# Editing a minibinder against a DNA ligase BRCT domain

The target was the BRCT domain of DNA ligase from Thermoanaerobacter sp.: KVSNIFEGKTFVLTGALESYTREEATRMIEERGGKVTNSVSKKTDYVLVGKDPGSKLKKAQELGIKIIDEKQFEEMLKGENI

The starting design was an 85-residue helical minibinder: GKKPTKKEKKAFDVEIIKLENAVDDAIEELAKKNPKEAKEAQAKKDEFFEKKNELLKIGTVDAAKAAIKFVRGVLEYVQKENALQ

Predicted starting complex, target first:
């Protein structure tokens, strides 16, 4: 476990990130106490959006789930160092 | 088995994402026509994506190819269901 900044947080990934495969992003989230699931629900804390996102982005918008892009995800990672 | 190169890993990642998006779109289309069949398709997707995830954790080229086949199989299933509506 690298840190706990995502402890108790659930992510859904949609679309292709520039810097990471989805497996790499998943590992980064899990190492920090987070969880990655395949479907957006009301229990989802973040939807991490890459290029060419599918219908999961629309679902996140409909349910009011916080949507973050790769840059925002990286900013969250930088926060653990401060 | 053989471990994929960095280029191969990225190519597999992009292909799987494209197929998964197509599955989700096809299920959403089916839901407009037949919600009960869409719920069954969603259950099948969830089961097969779990197996796809297990295969990807193995980390070999053959396992990644098998994972792609699992996702493609779900897509074909849902597309056939849409055609029957």
């Amino acid at each position: 476990k690298v840190s706990n900044i995502f402890e108790g947080k659930t992510f859904v990934l949609t679309g292709a990130l520039e810097s990471y495969t989805r497996e790499e992003a998943t590992r980064m989230i899990e190492e920090r106490g987070g969880k990655v699931t395949n479907s957006v629900s009301k229990k989802t804390d973040y939807v991490l959006v890459g290029k060419d996102p599918g219908s999961k982005l629309k679902k996140a918008q409909e349910l009011g789930i916080k949507i973050i892009d790769e840059k925002q995800f990286e900013e969250m990672l930088k926060g653990e160092n401060i | 088995g053989k471990k994929p190169t960095k280029k191969e890993k990225k190519a597999f990642d992009v292909e799987i994402i494209k197929l998964e998006n197509a599955v989700d779109d096809a299920i959403e289309e089916l839901a407009k026509k037949n919600p009960k069949e869409a719920k069954e398709a969603q259950a099948k997707k969830d089961e097969f994506f779990e197996k796809k995830n297990e295969l990807l954790k193995i980390g070999t080229v053959d396992a990644a190819k098998a994972a792609i086949k699992f996702v493609r199989g779900v897509l074909e299933y849902v597309q056939k269901e849409n055609a029957l509506q």

The site combined target loops with helices bearing basic residues. From binder helix 1, Lys10, Asp13 and Asn21 hydrogen-bonded to the target backbone at Leu17, Arg22 and Asp52, respectively. Binder Ile17 rested against target Gly15, Ala16 and Arg22, while binder Glu20 and Glu28 formed salt bridges with target Arg22 and Lys58.

All structures and binding changes were computed, not measured. Each mutant was made from, and compared with, the best binder so far, called the incumbent.

## 1. p.Asn21Glu and p.Asp24Gln

With p.Asn21Glu and p.Asp24Gln, the binder's predicted hold loosened greatly. On helix 1, Asn21 had bonded to the backbone of target Asp52 and lain against target Gly54, while Asp24 had grazed target Ser55 and Lys56. The mutant could not be placed reliably. A carboxylate may have been unwelcome near target Asp52, but the paired edits could not be judged separately. Neither was kept.

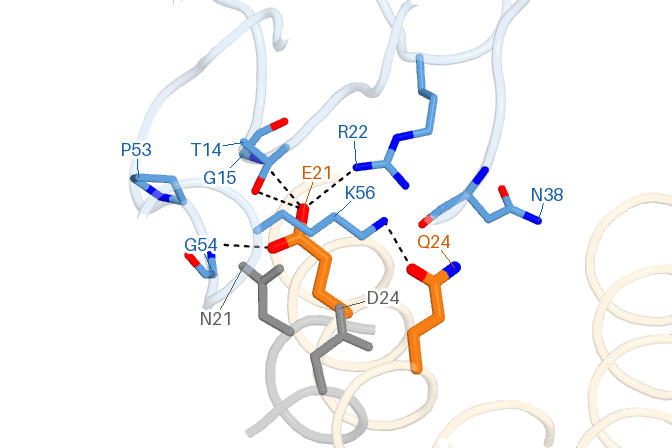
Edits p.Asn21Glu and p.Asp24Gln, with old side chains gray, new ones orange, and target residues, including Pro53, Gly54 and Lys56, blue. Dashes in these pictures mark polar contacts in a single prediction; the description keeps to bonds found in a majority of the models.

## 2. p.Val14Leu

The computed reading of p.Val14Leu was a probable gain in affinity. Val14, on helix 1, had made no stable target contact, whereas the longer leucine just reached target Ala16, perhaps extending the nonpolar contact beside binder Ile17. A close approach of like charges, binder Lys52 and target Arg22, also disappeared. This mutant became the incumbent.

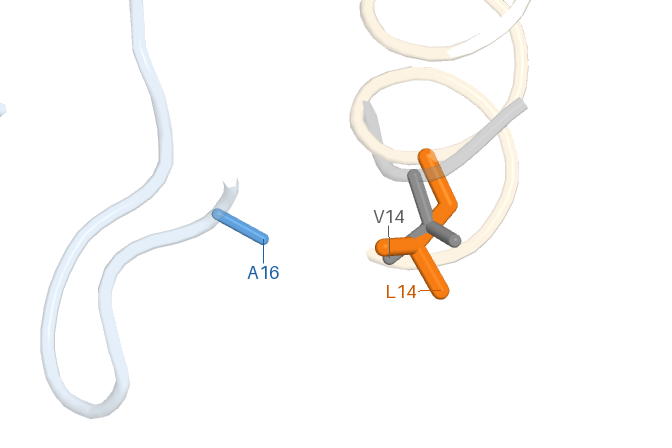
Edit p.Val14Leu beside target Ala16.

## 3. p.Glu20Val

With p.Glu20Val, the modelled association seemed to deteriorate sharply. Glu20, on helix 1, had formed a salt bridge with target Arg22, which a short, uncharged valine cannot do. No dependable pose emerged, suggesting that this charge pair helped anchor the helix. Glu20 stayed.

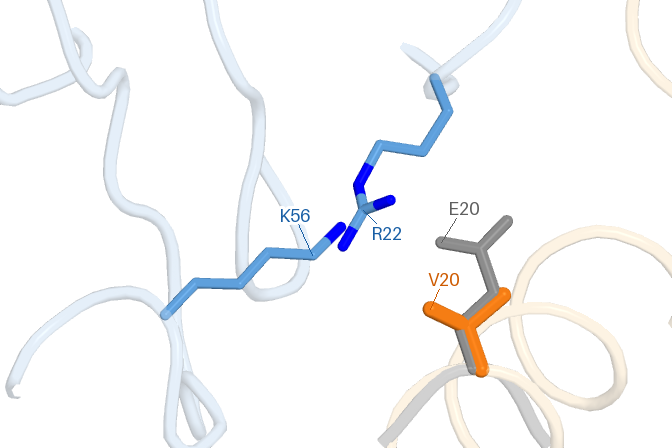
Edit p.Glu20Val laid onto the incumbent's pose, with target Arg22 and Lys56.

## 4. p.Lys51Ile and p.Phe70Leu

Together, p.Lys51Ile and p.Phe70Leu yielded a binder predicted to grip more firmly than the incumbent. Neither position, on helices 2 and 3 respectively, had a lasting target contact before or after. Binder Glu20 gained a salt bridge with target Lys56, but the contacts did not explain how, or which edit mattered. Both were carried forward.

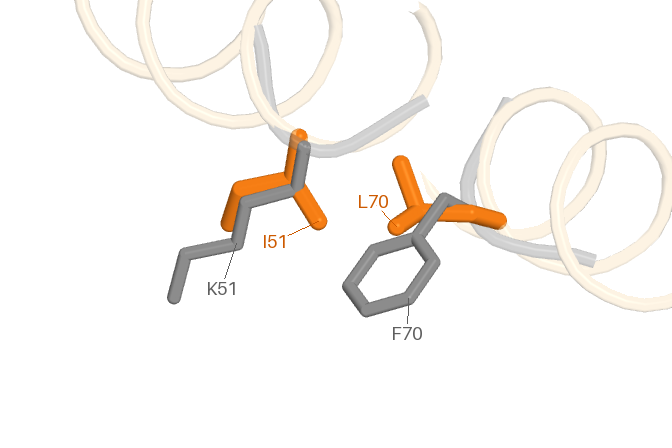
Edits p.Lys51Ile and p.Phe70Leu, with no target residue near enough to draw.

## 5. p.Asp13Gly and p.Asp24Phe

With p.Asp13Gly and p.Asp24Phe, the computed hold became far looser. On helix 1, Asp13 had lain against target Thr21 and bonded to the backbone of target Arg22, while Asp24 had leaned on target Lys56. The mutant had no convincing bound arrangement. Removing two acids from a basic site could have been responsible, as could glycine's tendency to destabilize helices. Both edits were dropped.

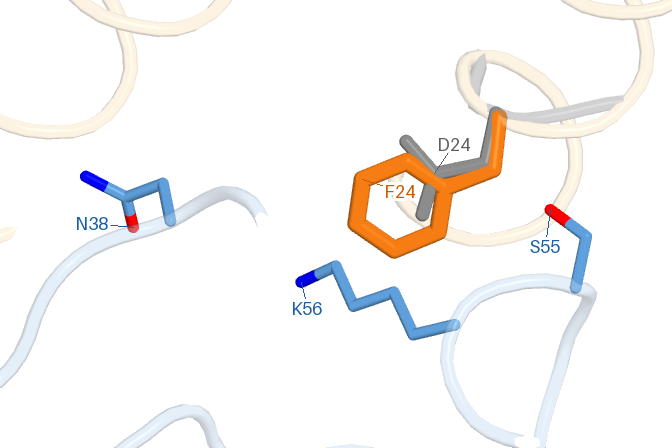
Edit p.Asp24Phe laid onto the incumbent's pose, with target Asn38, Ser55 and Lys56.

## 6. p.Lys9Ser and p.Lys10Thr

For p.Lys9Ser with p.Lys10Thr, the prediction read as a probable loss of affinity. On helix 1, Lys9 had brushed target Thr21 and Glu24, and serine reached only the former. Lys10 had lightly touched target Leu17 and Glu18, whereas threonine made no consistent contact. The shorter side chains may have lacked reach, and a new salt bridge from binder Lys6 to target Glu24 did not compensate. Both lysines were retained.

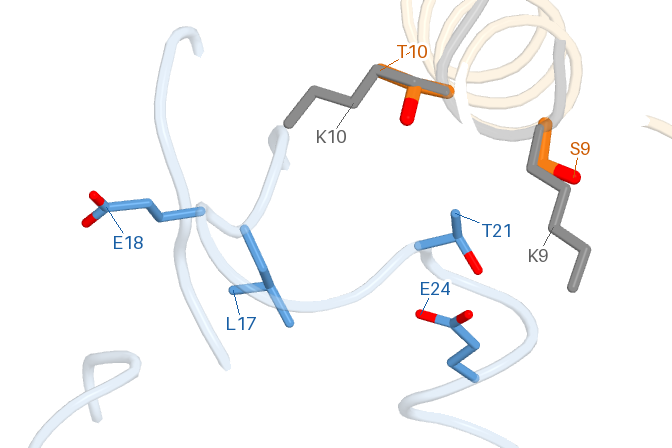
Edits p.Lys9Ser and p.Lys10Thr with target Leu17, Glu18, Thr21 and Glu24.

## 7. p.Asn21Asp

With p.Asn21Asp, the predicted association appeared much weaker. Asn21 had engaged the backbone of target Asp52 and rested on target Gly54, but the mutant gave no trustworthy pose. Aspartate has nearly the shape of asparagine, so the likely cause was chemical: a negative charge replaced a neutral hydrogen-bond donor beside an acidic target residue. The incumbent stood.

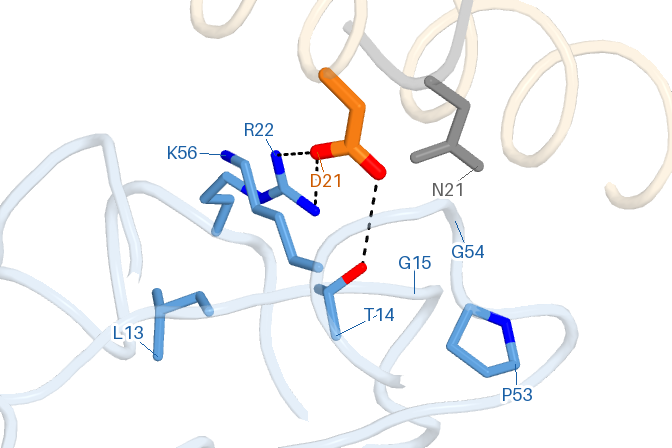
Edit p.Asn21Asp with target residues including Thr14, Gly15, Pro53 and Gly54.

## 8. p.Lys57Tyr

The edit p.Lys57Tyr yielded a binder expected to grip far less firmly than the incumbent. This helix 2 position kept its backbone hydrogen bond to target Arg27 but lost its salt bridge with target Glu30, suggesting that the positive charge mattered. Binder Lys45 also lost a hydrogen bond to target Ser39. The edit was discarded.

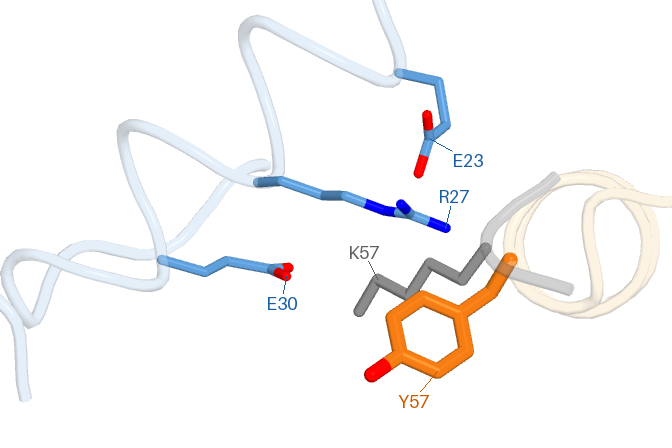
Edit p.Lys57Tyr with target Glu23, Arg27 and Glu30.

## 9. p.Asn53Asp

With p.Asn53Asp, the modelled hold tightened. Both the old and new residues hydrogen-bonded from helix 2 to target Asn38, and neighboring binder Lys52 now did so too. A carboxylate can be a stronger acceptor than an amide, which may have helped alongside the added bond. This mutant took over as incumbent.

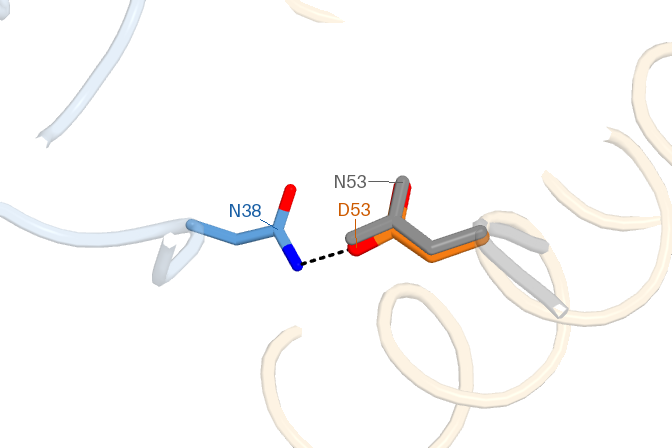
Edit p.Asn53Asp beside target Asn38.

## 10. p.Asn21Arg

The computed reading of p.Asn21Arg was probably a large loss of affinity. Arginine lay against target Gly54 but lacked asparagine's hydrogen bond to the backbone of target Asp52. The salt bridge from binder Lys57 to target Glu30 also vanished, so the bulky side chain may have shifted how this binder sat. Asn21 was kept.

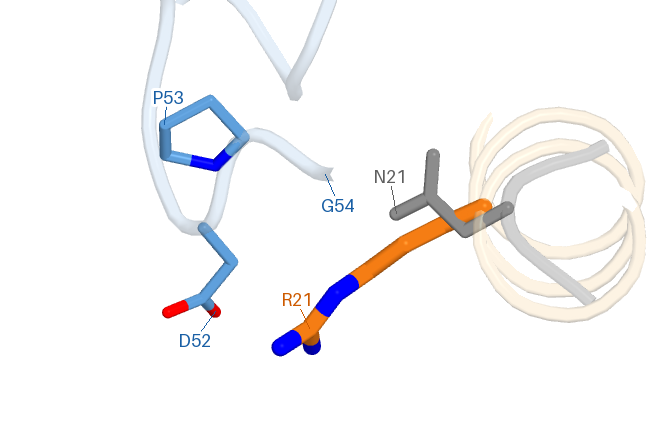
Edit p.Asn21Arg with target Asp52, Pro53 and Gly54.

## 11. p.Leu56His

With p.Leu56His, the predicted association seemed to deteriorate severely. Leu56, on helix 2, had nestled against target Glu23, plausibly along its nonpolar stem, whereas the more polar histidine found no stable contact. Binder Lys45 lost its bond to the backbone of target Asn38, and binder Lys57 its bridge to target Glu30. New polar contacts from binder Lys6, Lys9 and Lys10 did not make up the difference, and the incumbent remained.

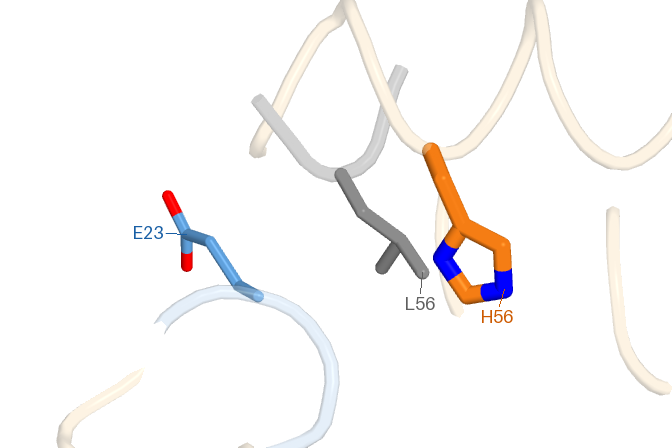
Edit p.Leu56His beside target Glu23.

## 12. p.Lys45Ser

The edit p.Lys45Ser yielded a binder predicted to grip far more firmly than the incumbent. Lys45, on helix 2, had hydrogen-bonded to target Ser39 and the backbone of target Asn38, but sat near the like charge of target Lys56. Small, neutral serine bonded to target Asn38 without that repulsion, perhaps letting the helix settle better.

Elsewhere, binder Asp24 gained a salt bridge with target Lys56, binder Asp46 bonded to target Asn38, and binder Phe49 met target Val36. In exchange, binder Glu20, Asn21 and Lys52 gave up their respective bonds to target Lys56, Asp52 and Asn38. The edit was carried forward.

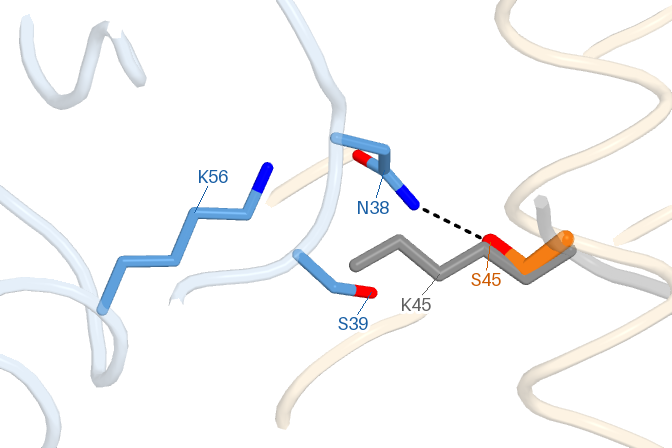
Edit p.Lys45Ser with target Asn38, Ser39 and Lys56.

## 13. p.Asn21Leu

With p.Asn21Leu, the computed hold slackened drastically. Binder Asn21 now only skimmed target Asp52, Pro53 and Gly54, yet replacing it left no reliable pose. Those light contacts hardly explained so large an effect, although leucine, unable to donate a side-chain hydrogen bond, may have suited the loop's backbone poorly. The edit was rejected.

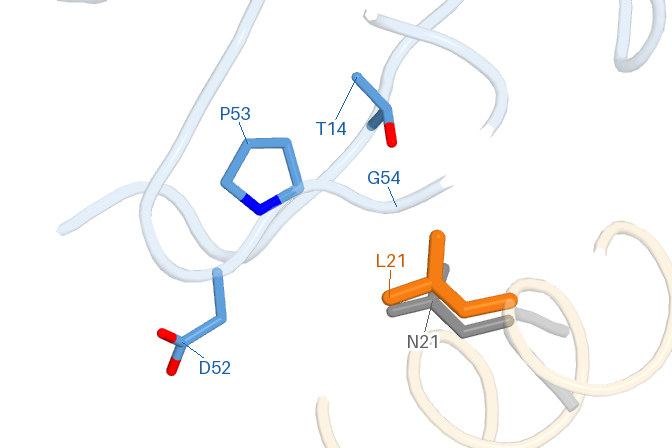
Edit p.Asn21Leu with target Thr14, Asp52, Pro53 and Gly54.

## 14. p.Asn21Arg and p.Asp53Asn

For p.Asn21Arg with p.Asp53Asn, the prediction read as probably no real difference in affinity. Where Asn21 had only skimmed the loop, arginine lay against target Asp52 and bonded to its backbone. Binder position 53 grazed target Thr26 before and after, while binder Lys57 lost its backbone bond to target Arg27. The contrast with mutant 10 suggested that arginine's fit depended on context, with both Ser45 and Asn53 differing here. The incumbent was retained.

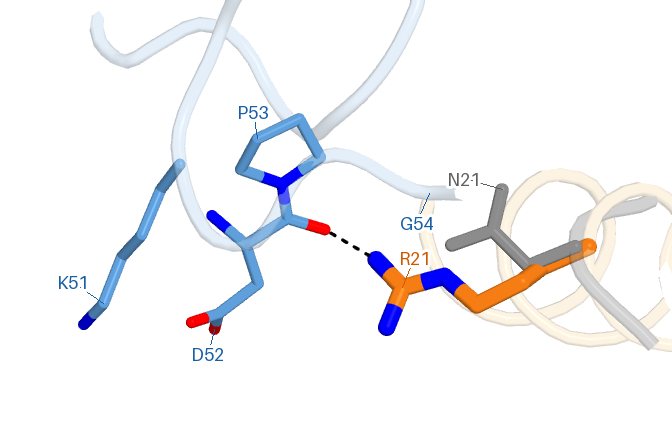
Edit p.Asn21Arg with target Lys51, Asp52, Pro53 and Gly54.

## 15. p.Asp46Asn

With p.Asp46Asn, the modelled association seemed to weaken greatly. Asp46, on helix 2, had hydrogen-bonded to target Asn38 and Ser39, and asparagine kept only the latter bond. Binder Ser45 lost its bond to target Asn38, and binder Phe49 its packing against target Val36 and Thr37, although binder Asn21 regained its bond to target Asp52. The carboxylate's two acceptor oxygens may have held this patch together. Asp46 stayed.

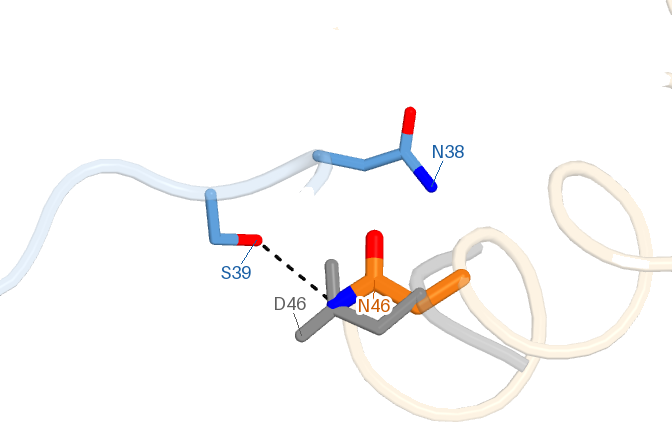
Edit p.Asp46Asn with target Asn38 and Ser39.

## 16. p.Glu28Arg

The edit p.Glu28Arg yielded a binder expected to grip much less firmly than the incumbent. Glu28, on helix 1, had formed a salt bridge with target Lys58. Arginine instead lay along target Ser55 and Lys58 and paired with target Glu62. Helix 1 gained other polar contacts, but binder Lys10, Ser45 and Phe49 lost their respective interactions with target Leu17, Asn38 and Val36. The charge reversal may have drawn the binder into a poorer position, and it was not adopted.

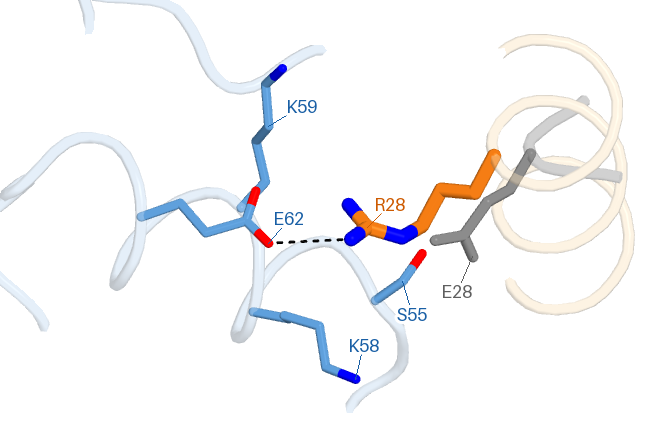
Edit p.Glu28Arg with target Ser55, Lys58, Lys59 and Glu62.

## The final design and what the predictions favored

Mutant 12 was the best overall: GKKPTKKEKKAFDLEIIKLENAVDDAIEELAKKNPKEAKEAQAKSDEFFEIKDELLKIGTVDAAKAAIKLVRGVLEYVQKENALQ

It carried p.Val14Leu, p.Lys45Ser, p.Lys51Ile, p.Asn53Asp and p.Phe70Leu. Its interface was modelled with confidence, and its predicted binding was far better than that of the start.

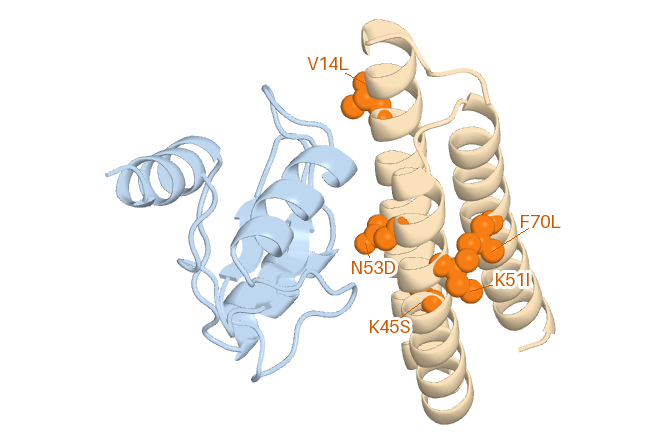
The final complex, with the target pale blue, the binder pale orange, and side chains that differ from the start as orange spheres.

On binder helix 1, the predictions favored acids facing the target's bases: Glu20 at target Arg22, Asp24 at target Lys56, and Glu28 at target Lys58. Binder Lys10 and Asp13 bonded to the target backbone, Ile17 supplied nonpolar packing, and leucine was preferred to valine at position 14. Lys10, Asp13 and Asp24 were changed only in paired edits, and Ile17 was never varied. Binder position 21 favored asparagine, with arginine, another hydrogen-bond donor, tolerated in one setting.

On binder helix 2, they favored a small polar Ser45 and an acidic Asp46 at the target's Asn38–Ser39 loop, flanked by the unvaried polar Gln42 and aromatic Phe49. Farther along, they favored nonpolar Leu56 against target Glu23 and positive Lys57 opposite target Glu30.

The predictions argued against an acid or leucine at binder position 21, lysine at 45, histidine at 56, and removing or reversing the charges at 20, 28, 46 and 57.